A histidine near the end of a helix marks this site on ribosome-binding factor A from Nevskiaceae. Glutamates lie along the same helix, and a second helix carries lysine and arginine. The binder is an antibody Fv with a heavy chain (HC) and a light chain (LC). Every structure and binding outcome here is computed, and nothing has been measured.

Target sequence: MKEFPRKLRINTQLQRELSELIVSHLTDPRLEGVSITTVDVAGDLRNATIRVSSLGSDAELAQAVTALHGAVPLLRKALGARLRMRYTPQLHFRADTQIRQADRLTQLIRDAVQSDKKHSPDPDAEPDQD

Starting binder: VH: EVQLVESGGGLVQPKGSLKLSCAASGFTFSGYDMNWVRQAPGKGLEWVARINDKVMDYVTYYADSVKDRFTISRDDSQSMLYLQMNNLKTEDTAMYYCVRRLFGYWGQGTSVTVSS VL: DIQMTQSPASLSASVGETVTITCRASGNISSKLAWFQQKQGKSPQLLVYNANQLFDGVPSRFSGSGSGTQYSLKINSLQPEDFGSYYCQHASKNSFTFGGGTKLEIK

Structure prediction before any mutation:
């Protein structure tokens, strides 16, 4: 049987769809330069934690998270048509301040071993093939 | 499977009009933004227009090169995307692609030639 | 607003070589970048999205990297079926921007 874990497949899809929706459906200027770094859907598929980053200050990132929380009803409505799930998960946006710490450590390790990219914070979020 | 099939291309004279169609299948059409992208012969890719899904009230966006001449529209009940092209110019000569989402699914294209 | 400068414009390489194509944005695009392959006479096909995520069914010899304003597509162990044109693409709020393209010719 070639079924991947359902959670991993949904995480990958949510990241792709939300990344596009933020660009295409949201106009709040606080969201400029915002990227999704990780998505973690709960085991019951009713809640998802979405971590986001930007190159701006921590204060600007906090404002972006506030804007994203205000957009959750719109984002969930748009996702409902795309995901083909029985329930669209509730979306919990969080600032990814830990990516700066992990990214710093990853960069130090990469510099020491001269490896290629290792900065991805969620290596388990590989897409399910279609 | 996702399929996008364009039609309606052809030869047209400058200042003429043409309407392109794209038939979509294999996904919930009303849930996605749709785009037109074109490619002039021997040239690179150029985005033309986008129309948002129903949730965003079908808001439209246009490249400056086609603004006020082209109109993108959709019919979700028939899963169709359209591009009305008016006041055509020779520089509009291109292969026109129907594209779902920013990146993932492209049709095979329909050719438009604007020539006297 | 965002301009994408893609280089080189053309590239010749032998089967088995490793090639790298670069795309530079005029401003930070926060890894919102995709790579497409277009074989002659065909529509473009997605290779990489979000700068470094390989699309389903794409051979693992393709990889994307970069952040901020500079991004690369790497093709390891070039195969005959890899020749064609390659485009980077970034989406903005009101428009979409493609790089100028790279024509990859197999020696």
């Amino acid at each position: 049987m070639k079924e991947f874990p359902r959670k991993l497949r949904i995480n990958t899809q949510l990241q792709r769809e939300l990344s596009e929706l933020i660009v295409s459906h949201l106009t709040d200027p606080r969201l400029e330069g915002v990227s999704i770094t990780t998505v973690d859907v709960a085991g019951d598929l009713r809640n998802a934690t979405i971590r986001v980053s930007s190159l701006g200050s921590d204060a600007e990132l906090a404002q972006a998270v506030t804007a994203l929380h205000g957009a959750v009803p719109l984002l969930r409505k748009a996702l409902g048509a795309r995901l083909r799930m029985r329930y669209t998960p509730q979306l919990h946006f969080r600032a990814d301040t830990q990516i700066r710490q992990a990214d710093r450590l990853t960069q130090l390790i990469r510099d020491a071993v001269q490896s290629d990219k290792k900065h991805s914070p969620d290596p388990d979020a590989e897409p399910d093939q279609d | 499977e996702v399929q996008l099939v364009e039609s309606g291309g052809g030869l047209v004279q400058p200042k003429g009009s043409l309407k392109l169609s794209c038939a979509a299948s294999g996904f919930t059409f009303s849930g996605y933004d749709m785009n037109w992208v074109r490619q002039a012969p021997g040239k690179g890719l150029e985005w033309v227009a986008r129309i948002n899904d129903k949730v965003m009230d079908y808001v439209t966006y246009y490249a400056d090169s086609v603004k006020d001449r082209f109109t993108i529209s959709r019919d979700d009940s028939q899963s169709m995307l359209y591009l009305q092209m008016n006041n055509l110019k020779t520089e509009d000569t291109a292969m026109y692609y129907c594209v779902r989402r920013l990146f993932g699914y492209w049709g095979q294209g329909t050719s438009v030639t604007v020539s006297s | 607003d965002i301009q994408m400068t893609q280089s080189p414009a053309s590239l010749s390489a032998s089967v088995g070589e490793t090639v790298t194509i670069t795309c530079r944005a005029s401003g930070n695009i926060s890894s919102k970048l995709a790579w497409f392959q277009q074989k002659q006479g065909k529509s473009p096909q997605l290779l990489v999205y979000n700068a470094n995520q390989l699309f389903d069914g794409v051979p693992s010899r393709f990889s994307g990297s970069g952040s901020g304003t500079q991004y690369s597509l790497k093709i390891n162990s070039l195969q005959p079926e890899d020749f064609g044109s390659y485009y980077c693409q970034h989406a903005s709020k009101n428009s979409f921007t493609f790089g100028g393209g790279t024509k990859l010719e197999i020696k």

Positions run sequentially along each chain, with no antibody numbering scheme. Binder residues carry HC or LC, and unlabelled residues are the target's. Each candidate makes one swap in the current lead, initially the starting binder.

How would you characterise the binding outcome of R to L at position 101 of the HC?

Result: Predicted binding improves, and this becomes the current lead. In CDR-H3, HC R101 forms salt bridges with the target's E17 and E20 and packs against E20. Leucine only grazes E20 and S24, so the contacts don't explain the gain. Possibly the salt bridges fail to repay the cost of immobilising and partly desolvating a long, charged side chain.

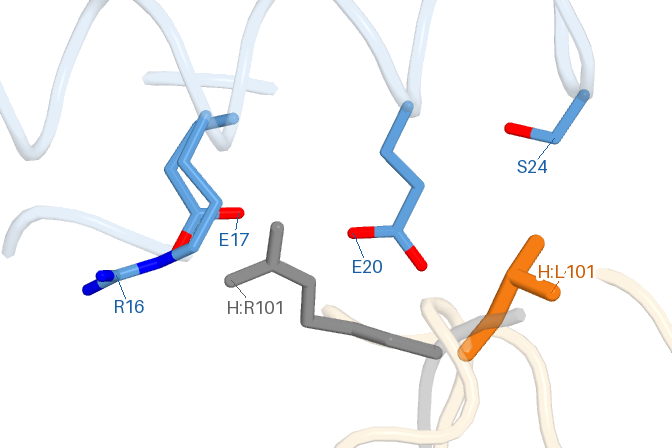
R to L at HC position 101 near R16, E17, E20 and S24, with the old side chain gray, the new one orange and target residues blue. In every panel, a dashed line is a polar contact in that particular model; the text goes by what most predictions agree on, which may be fewer bonds.

Y to D at position 32 of the HC: good idea or bad idea for binding?

Result: Bad idea; predicted binding drops sharply, and the swap is discarded. HC Y32, in CDR-H1, hydrogen-bonds to E17 and rests against E17 and R82, linking the two helices. The aspartate candidate yields no reliable binding arrangement, so its contacts are unknown. Losing the ring and placing a negative charge near E17 are plausible causes.

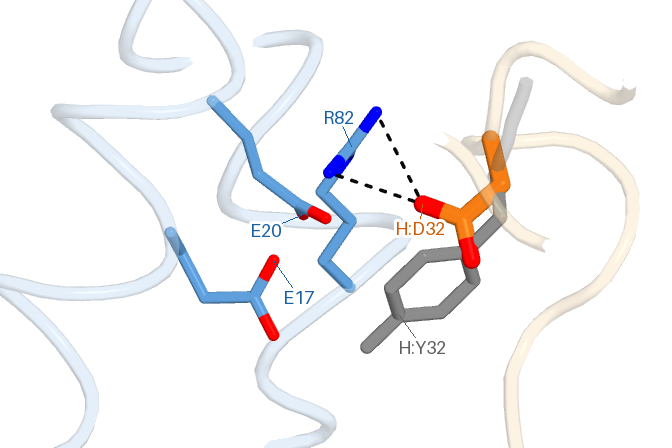
Y to D at HC position 32, with the target's E17, E20 and R82.

True or false: R to S at position 50 of the HC makes a weaker binder?

Result: True, it is predicted to be weaker, so arginine stays. Neither residue keeps a consistent hold on the target from this CDR-H2 position, leaving the loss unexplained by contacts. The arginine may help support the surrounding loops.

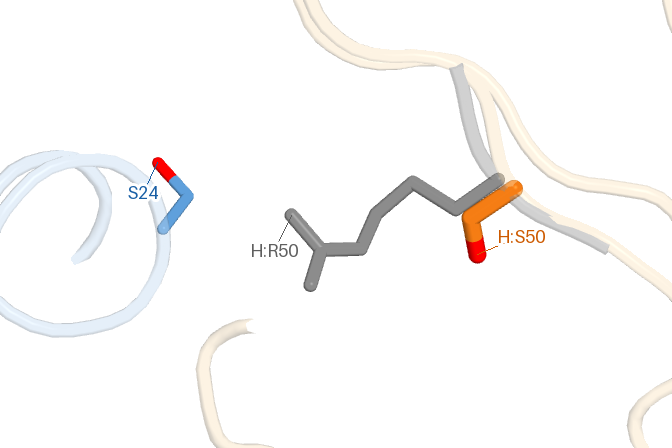
R to S at HC position 50, with the target's S24.

How does binding shift, if at all, with N to R at position 50 of the LC?

Result: It shifts downward in the prediction, and the current lead stands. LC N50, in CDR-L2, just brushes S19. Arginine reaches the backbone of V34, beside a target strand, and hydrogen-bonds there. Accommodating so long and charged a side chain may cost more than that bond returns.

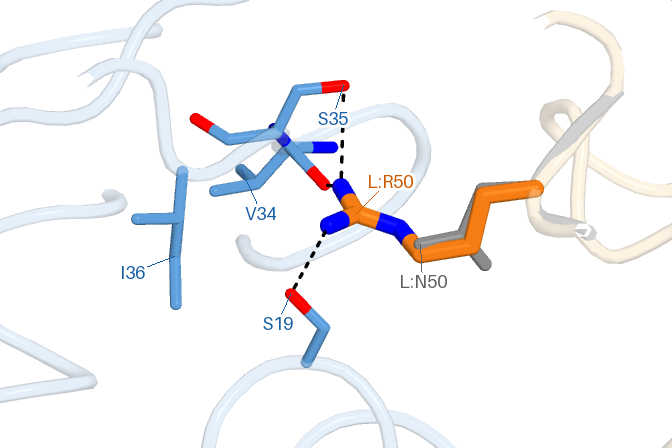
N to R at LC position 50, with the old binder overlaid on the new pose and the target's S19, V34, S35 and I36.

Would Y to F at position 32 of the HC leave the binder holding the target any differently?

Result: Yes, more weakly by prediction, so tyrosine is kept. Phenylalanine still lies against R82 but loses both the hydrogen bond and the packing with E17. LC K93 gains a hydrogen bond to the S24 backbone, evidently without compensating. Taken with the aspartate candidate, this suggests that the position needs both a ring and a hydroxyl for E17.

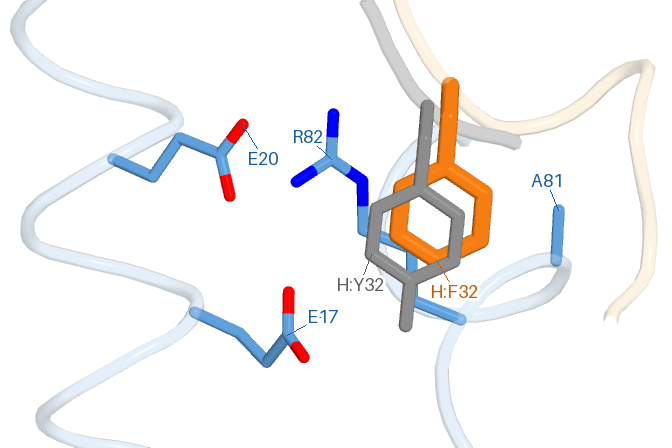
Y to F at HC position 32, with the target's E17, E20, A81 and R82.

What is the binding outcome of T to K at position 28 of the HC?

Result: Modelled binding improves, and this candidate takes over as the current lead. HC T28, in CDR-H1, hydrogen-bonds to R84 in the starting binder, but by this stage makes only glancing contact with A81 and R84. Lysine hydrogen-bonds to the backbone of G80 and L83 and lies along A81, R82 and R84. A helix ends here, and its free carbonyls likely welcome a positive group with enough reach.

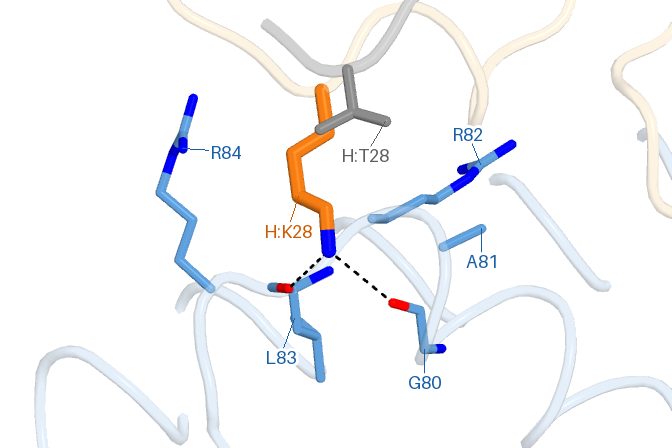
T to K at HC position 28, with the target's G80, A81, R82, L83 and R84.

Is L to G at position 102 of the HC a good idea or a bad one?

Result: A bad one; computed affinity falls, and leucine remains. HC L102 packs against E20 from CDR-H3, whereas glycine hardly meets it. HC M56 also loses its packing on L74, and HC F103 its packing on R16. Removing the side chain probably leaves a gap and loosens the loop, disturbing the wider fit.

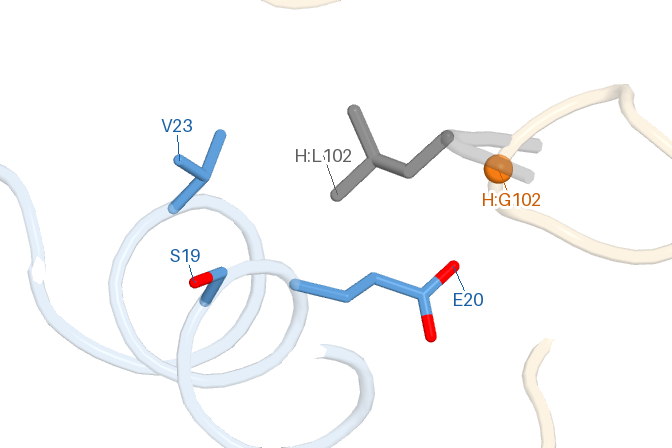
L to G at HC position 102, with the target's S19, E20 and V23.

True or false: S to T at position 30 of the HC weakens binding?

Result: False; predicted binding barely moves, and the swap is not adopted. Neither small hydroxyl side chain engages the target steadily from this part of CDR-H1. The binder settles into a shifted pose, with no evident benefit.

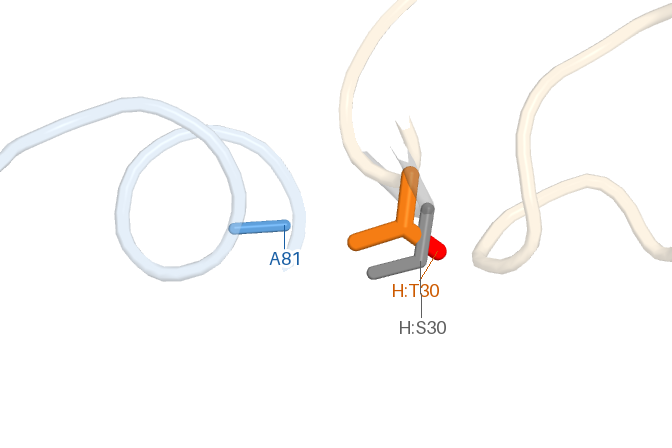
S to T at HC position 30, with the target's A81.

Can you say how binding shifts, if at all, with M to F at position 56 of the HC?

Result: It shifts upward in the model, making this the current lead. HC M56, in CDR-H2, packs against H25 and L74. Phenylalanine keeps both and adds L21 and A78, suggesting that a broad, rigid ring better fills this largely hydrophobic patch between the helices. Meanwhile, H25 trades its hydrogen bond with HC D53 for one with HC D33.

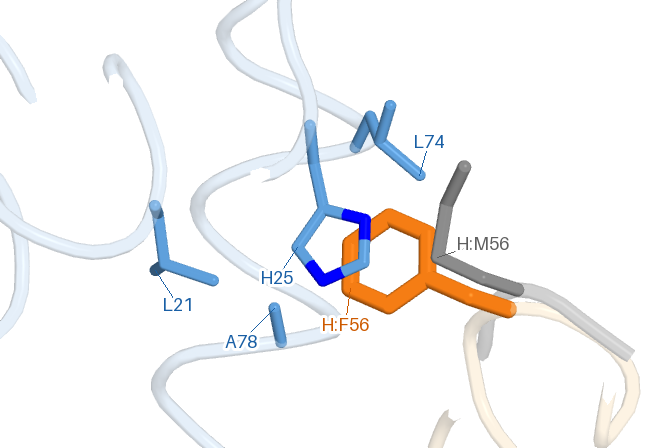
M to F at HC position 56, with the target's L21, H25, L74 and A78.

Would A to Y at position 91 of the LC make any difference to binding?

Result: No, essentially none is predicted, and alanine stays. From CDR-L3, LC A91 skims V23, while tyrosine packs against it. However, LC K93 loses its packing on T27, so the gain and loss may cancel.

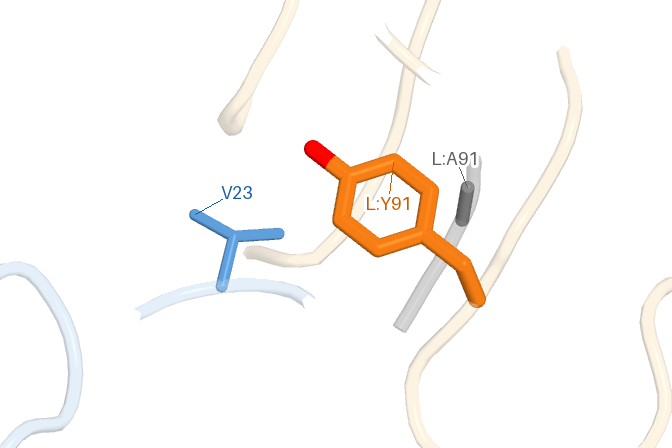
A to Y at LC position 91, with the target's V23.

How would you describe binding after S to Y at position 30 of the LC?

Result: Predicted binding is about unchanged, so the current lead holds. LC S30, in CDR-L1, rests on E32 in a target loop, and tyrosine extends that contact to G33. Elsewhere, HC R50 gains a hydrogen bond to the S24 backbone, HC N52 packs on H25 and LC K93 packs on S24. Why these additions bring no clear gain is not apparent.

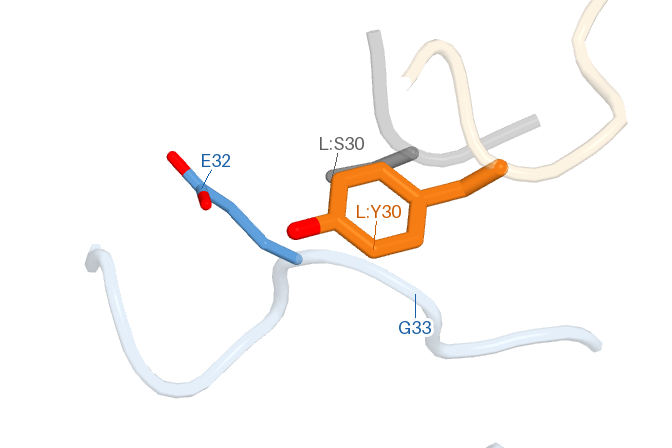
S to Y at LC position 30, with the target's E32 and G33.

L to T at position 101 of the HC: good or bad for binding?

Result: Neither, really; modelled binding holds steady, and leucine carries on. Leucine lightly touches E20, and threonine lightly touches E20 and S24. HC F103 loses its packing on R16 at no clear cost. Since both uncharged residues serve, the earlier gain probably owes more to removing arginine than to leucine's particular shape.

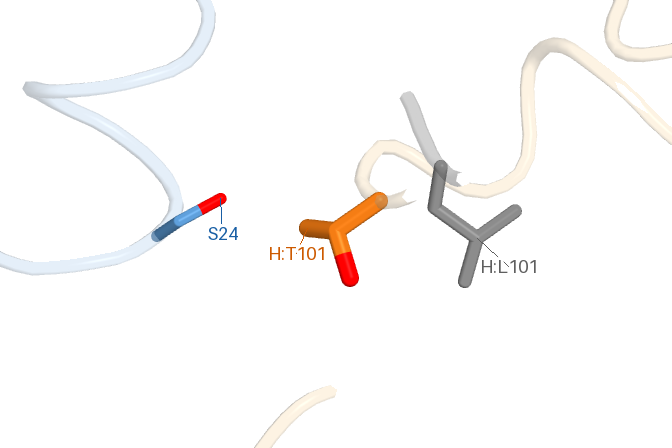
L to T at HC position 101, with the target's S24.

True or false: L to K at position 102 of the HC makes a weaker binder?

Result: True, it is predicted to be much weaker, and the swap is rejected. In the current lead, HC L102 hydrogen-bonds to E20 through its backbone and packs against E20 and V23. Lysine retains only the E20 packing, and LC S30 loses its packing on E32. Despite the nearby acid, both this and the glycine candidate point to a need for hydrophobic bulk.

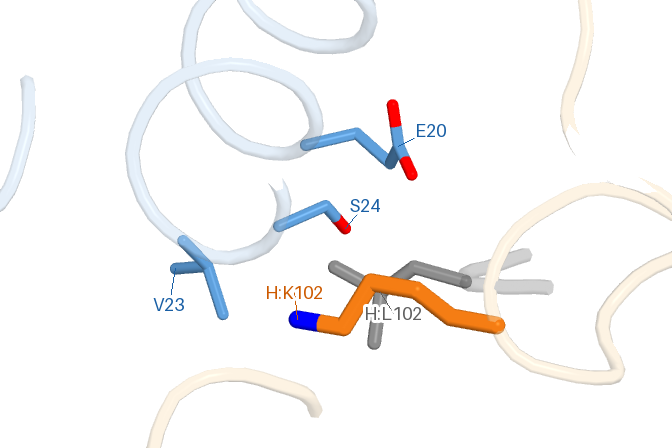
L to K at HC position 102, with the target's E20, V23 and S24.

Which way does binding shift, if at all, with D to H at position 33 of the HC?

Result: It shifts steeply downward in the prediction, so aspartate stays. HC D33, in CDR-H1, hydrogen-bonds to H25. Histidine also bonds to H25 and packs against it, but HC F56 loses L21 and A78, and LC K32 loses V23. The larger ring may wedge the surfaces apart, and it lacks the negative charge that could suit H25.

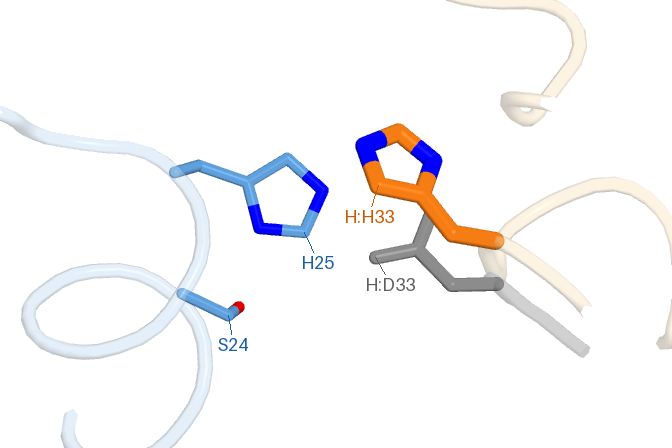
D to H at HC position 33, with the target's S24 and H25.

Would F to W at position 96 of the LC change how the binder holds the target?

Result: No, the computed binding is essentially the same, and phenylalanine is retained. Neither ring makes lasting contact with the target from this CDR-L3 position, so the added bulk seems tolerated but unused.

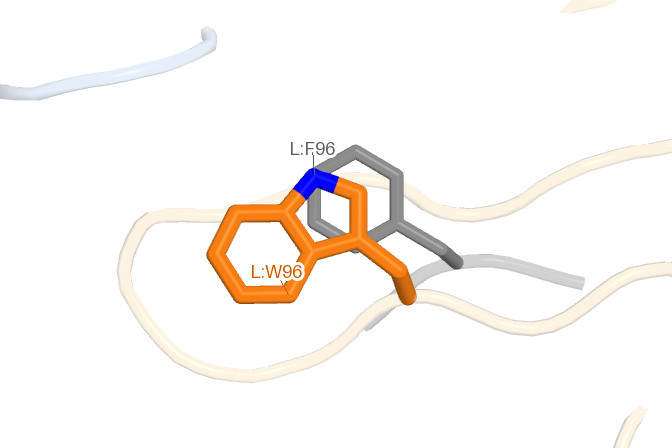
F to W at LC position 96, with no target residue close enough to draw.

What outcome for binding follows from N to H at position 50 of the LC?

Result: Expected binding is about unchanged, and asparagine stays. LC N50 grazes S19 and V23, while histidine packs against S19. This position appears to accept a compact polar residue more readily than arginine, without rewarding the closer contact.

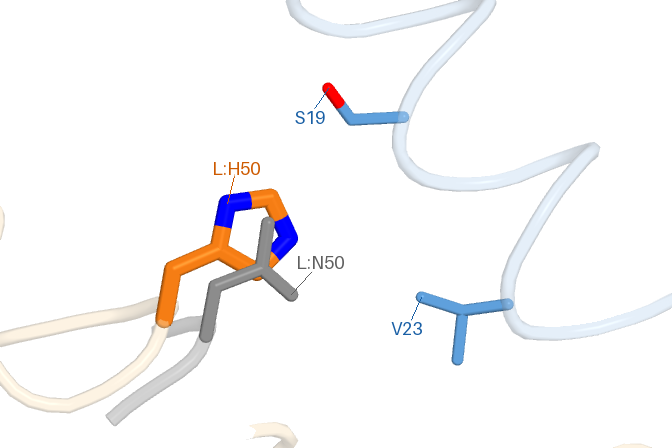
N to H at LC position 50, with the target's S19 and V23.

The best design overall carries three HC swaps: R to L at position 101, T to K at position 28 and M to F at position 56. It is predicted to bind far better than the starting binder, with moderate confidence in the modelled interface.

Final binder: VH: EVQLVESGGGLVQPKGSLKLSCAASGFKFSGYDMNWVRQAPGKGLEWVARINDKVFDYVTYYADSVKDRFTISRDDSQSMLYLQMNNLKTEDTAMYYCVRLLFGYWGQGTSVTVSS VL: DIQMTQSPASLSASVGETVTITCRASGNISSKLAWFQQKQGKSPQLLVYNANQLFDGVPSRFSGSGSGTQYSLKINSLQPEDFGSYYCQHASKNSFTFGGGTKLEIK

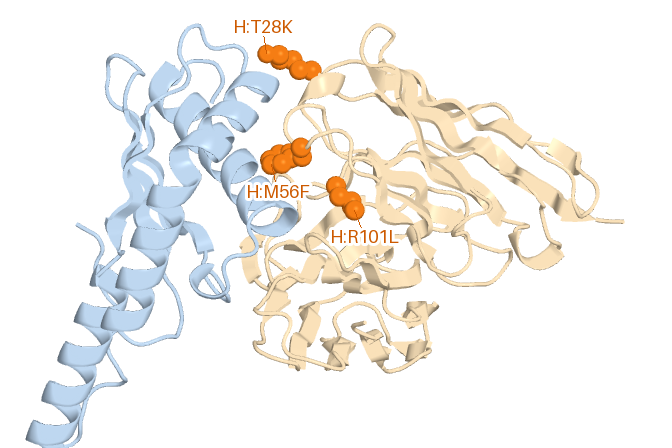
The whole final complex, with the target pale blue, the binder pale orange and side chains that differ from the start as orange spheres.

So what does this target want from a binder? The predictions favor an HC that grips both helices. That means an aromatic ring at HC 56 against L21, H25, L74 and A78, and a small acid at HC 33 for H25. They also favor tyrosine at HC 32 spanning E17 and R82, lysine at HC 28 reaching the G80 and L83 backbone, and leucine at HC 102 against E20 and V23. An uncharged residue suits HC 101.

Supporting contacts include the HC G31 backbone with R82, HC V55 with K77 and A78, HC F103 with R16 and E20, and a salt bridge from LC D56 to R16. None of these positions is varied, and none of the LC swaps tried improves predicted binding.

The predictions argue against positive residues at HC 101 or HC 102 despite the nearby glutamates, and against arginine at LC 50. They also disfavor glycine at HC 102, histidine at HC 33, serine at HC 50 and removing the hydroxyl or ring at HC 32. An added contact helps only in some places here, so each swap is best judged by its effect on the whole modelled interface.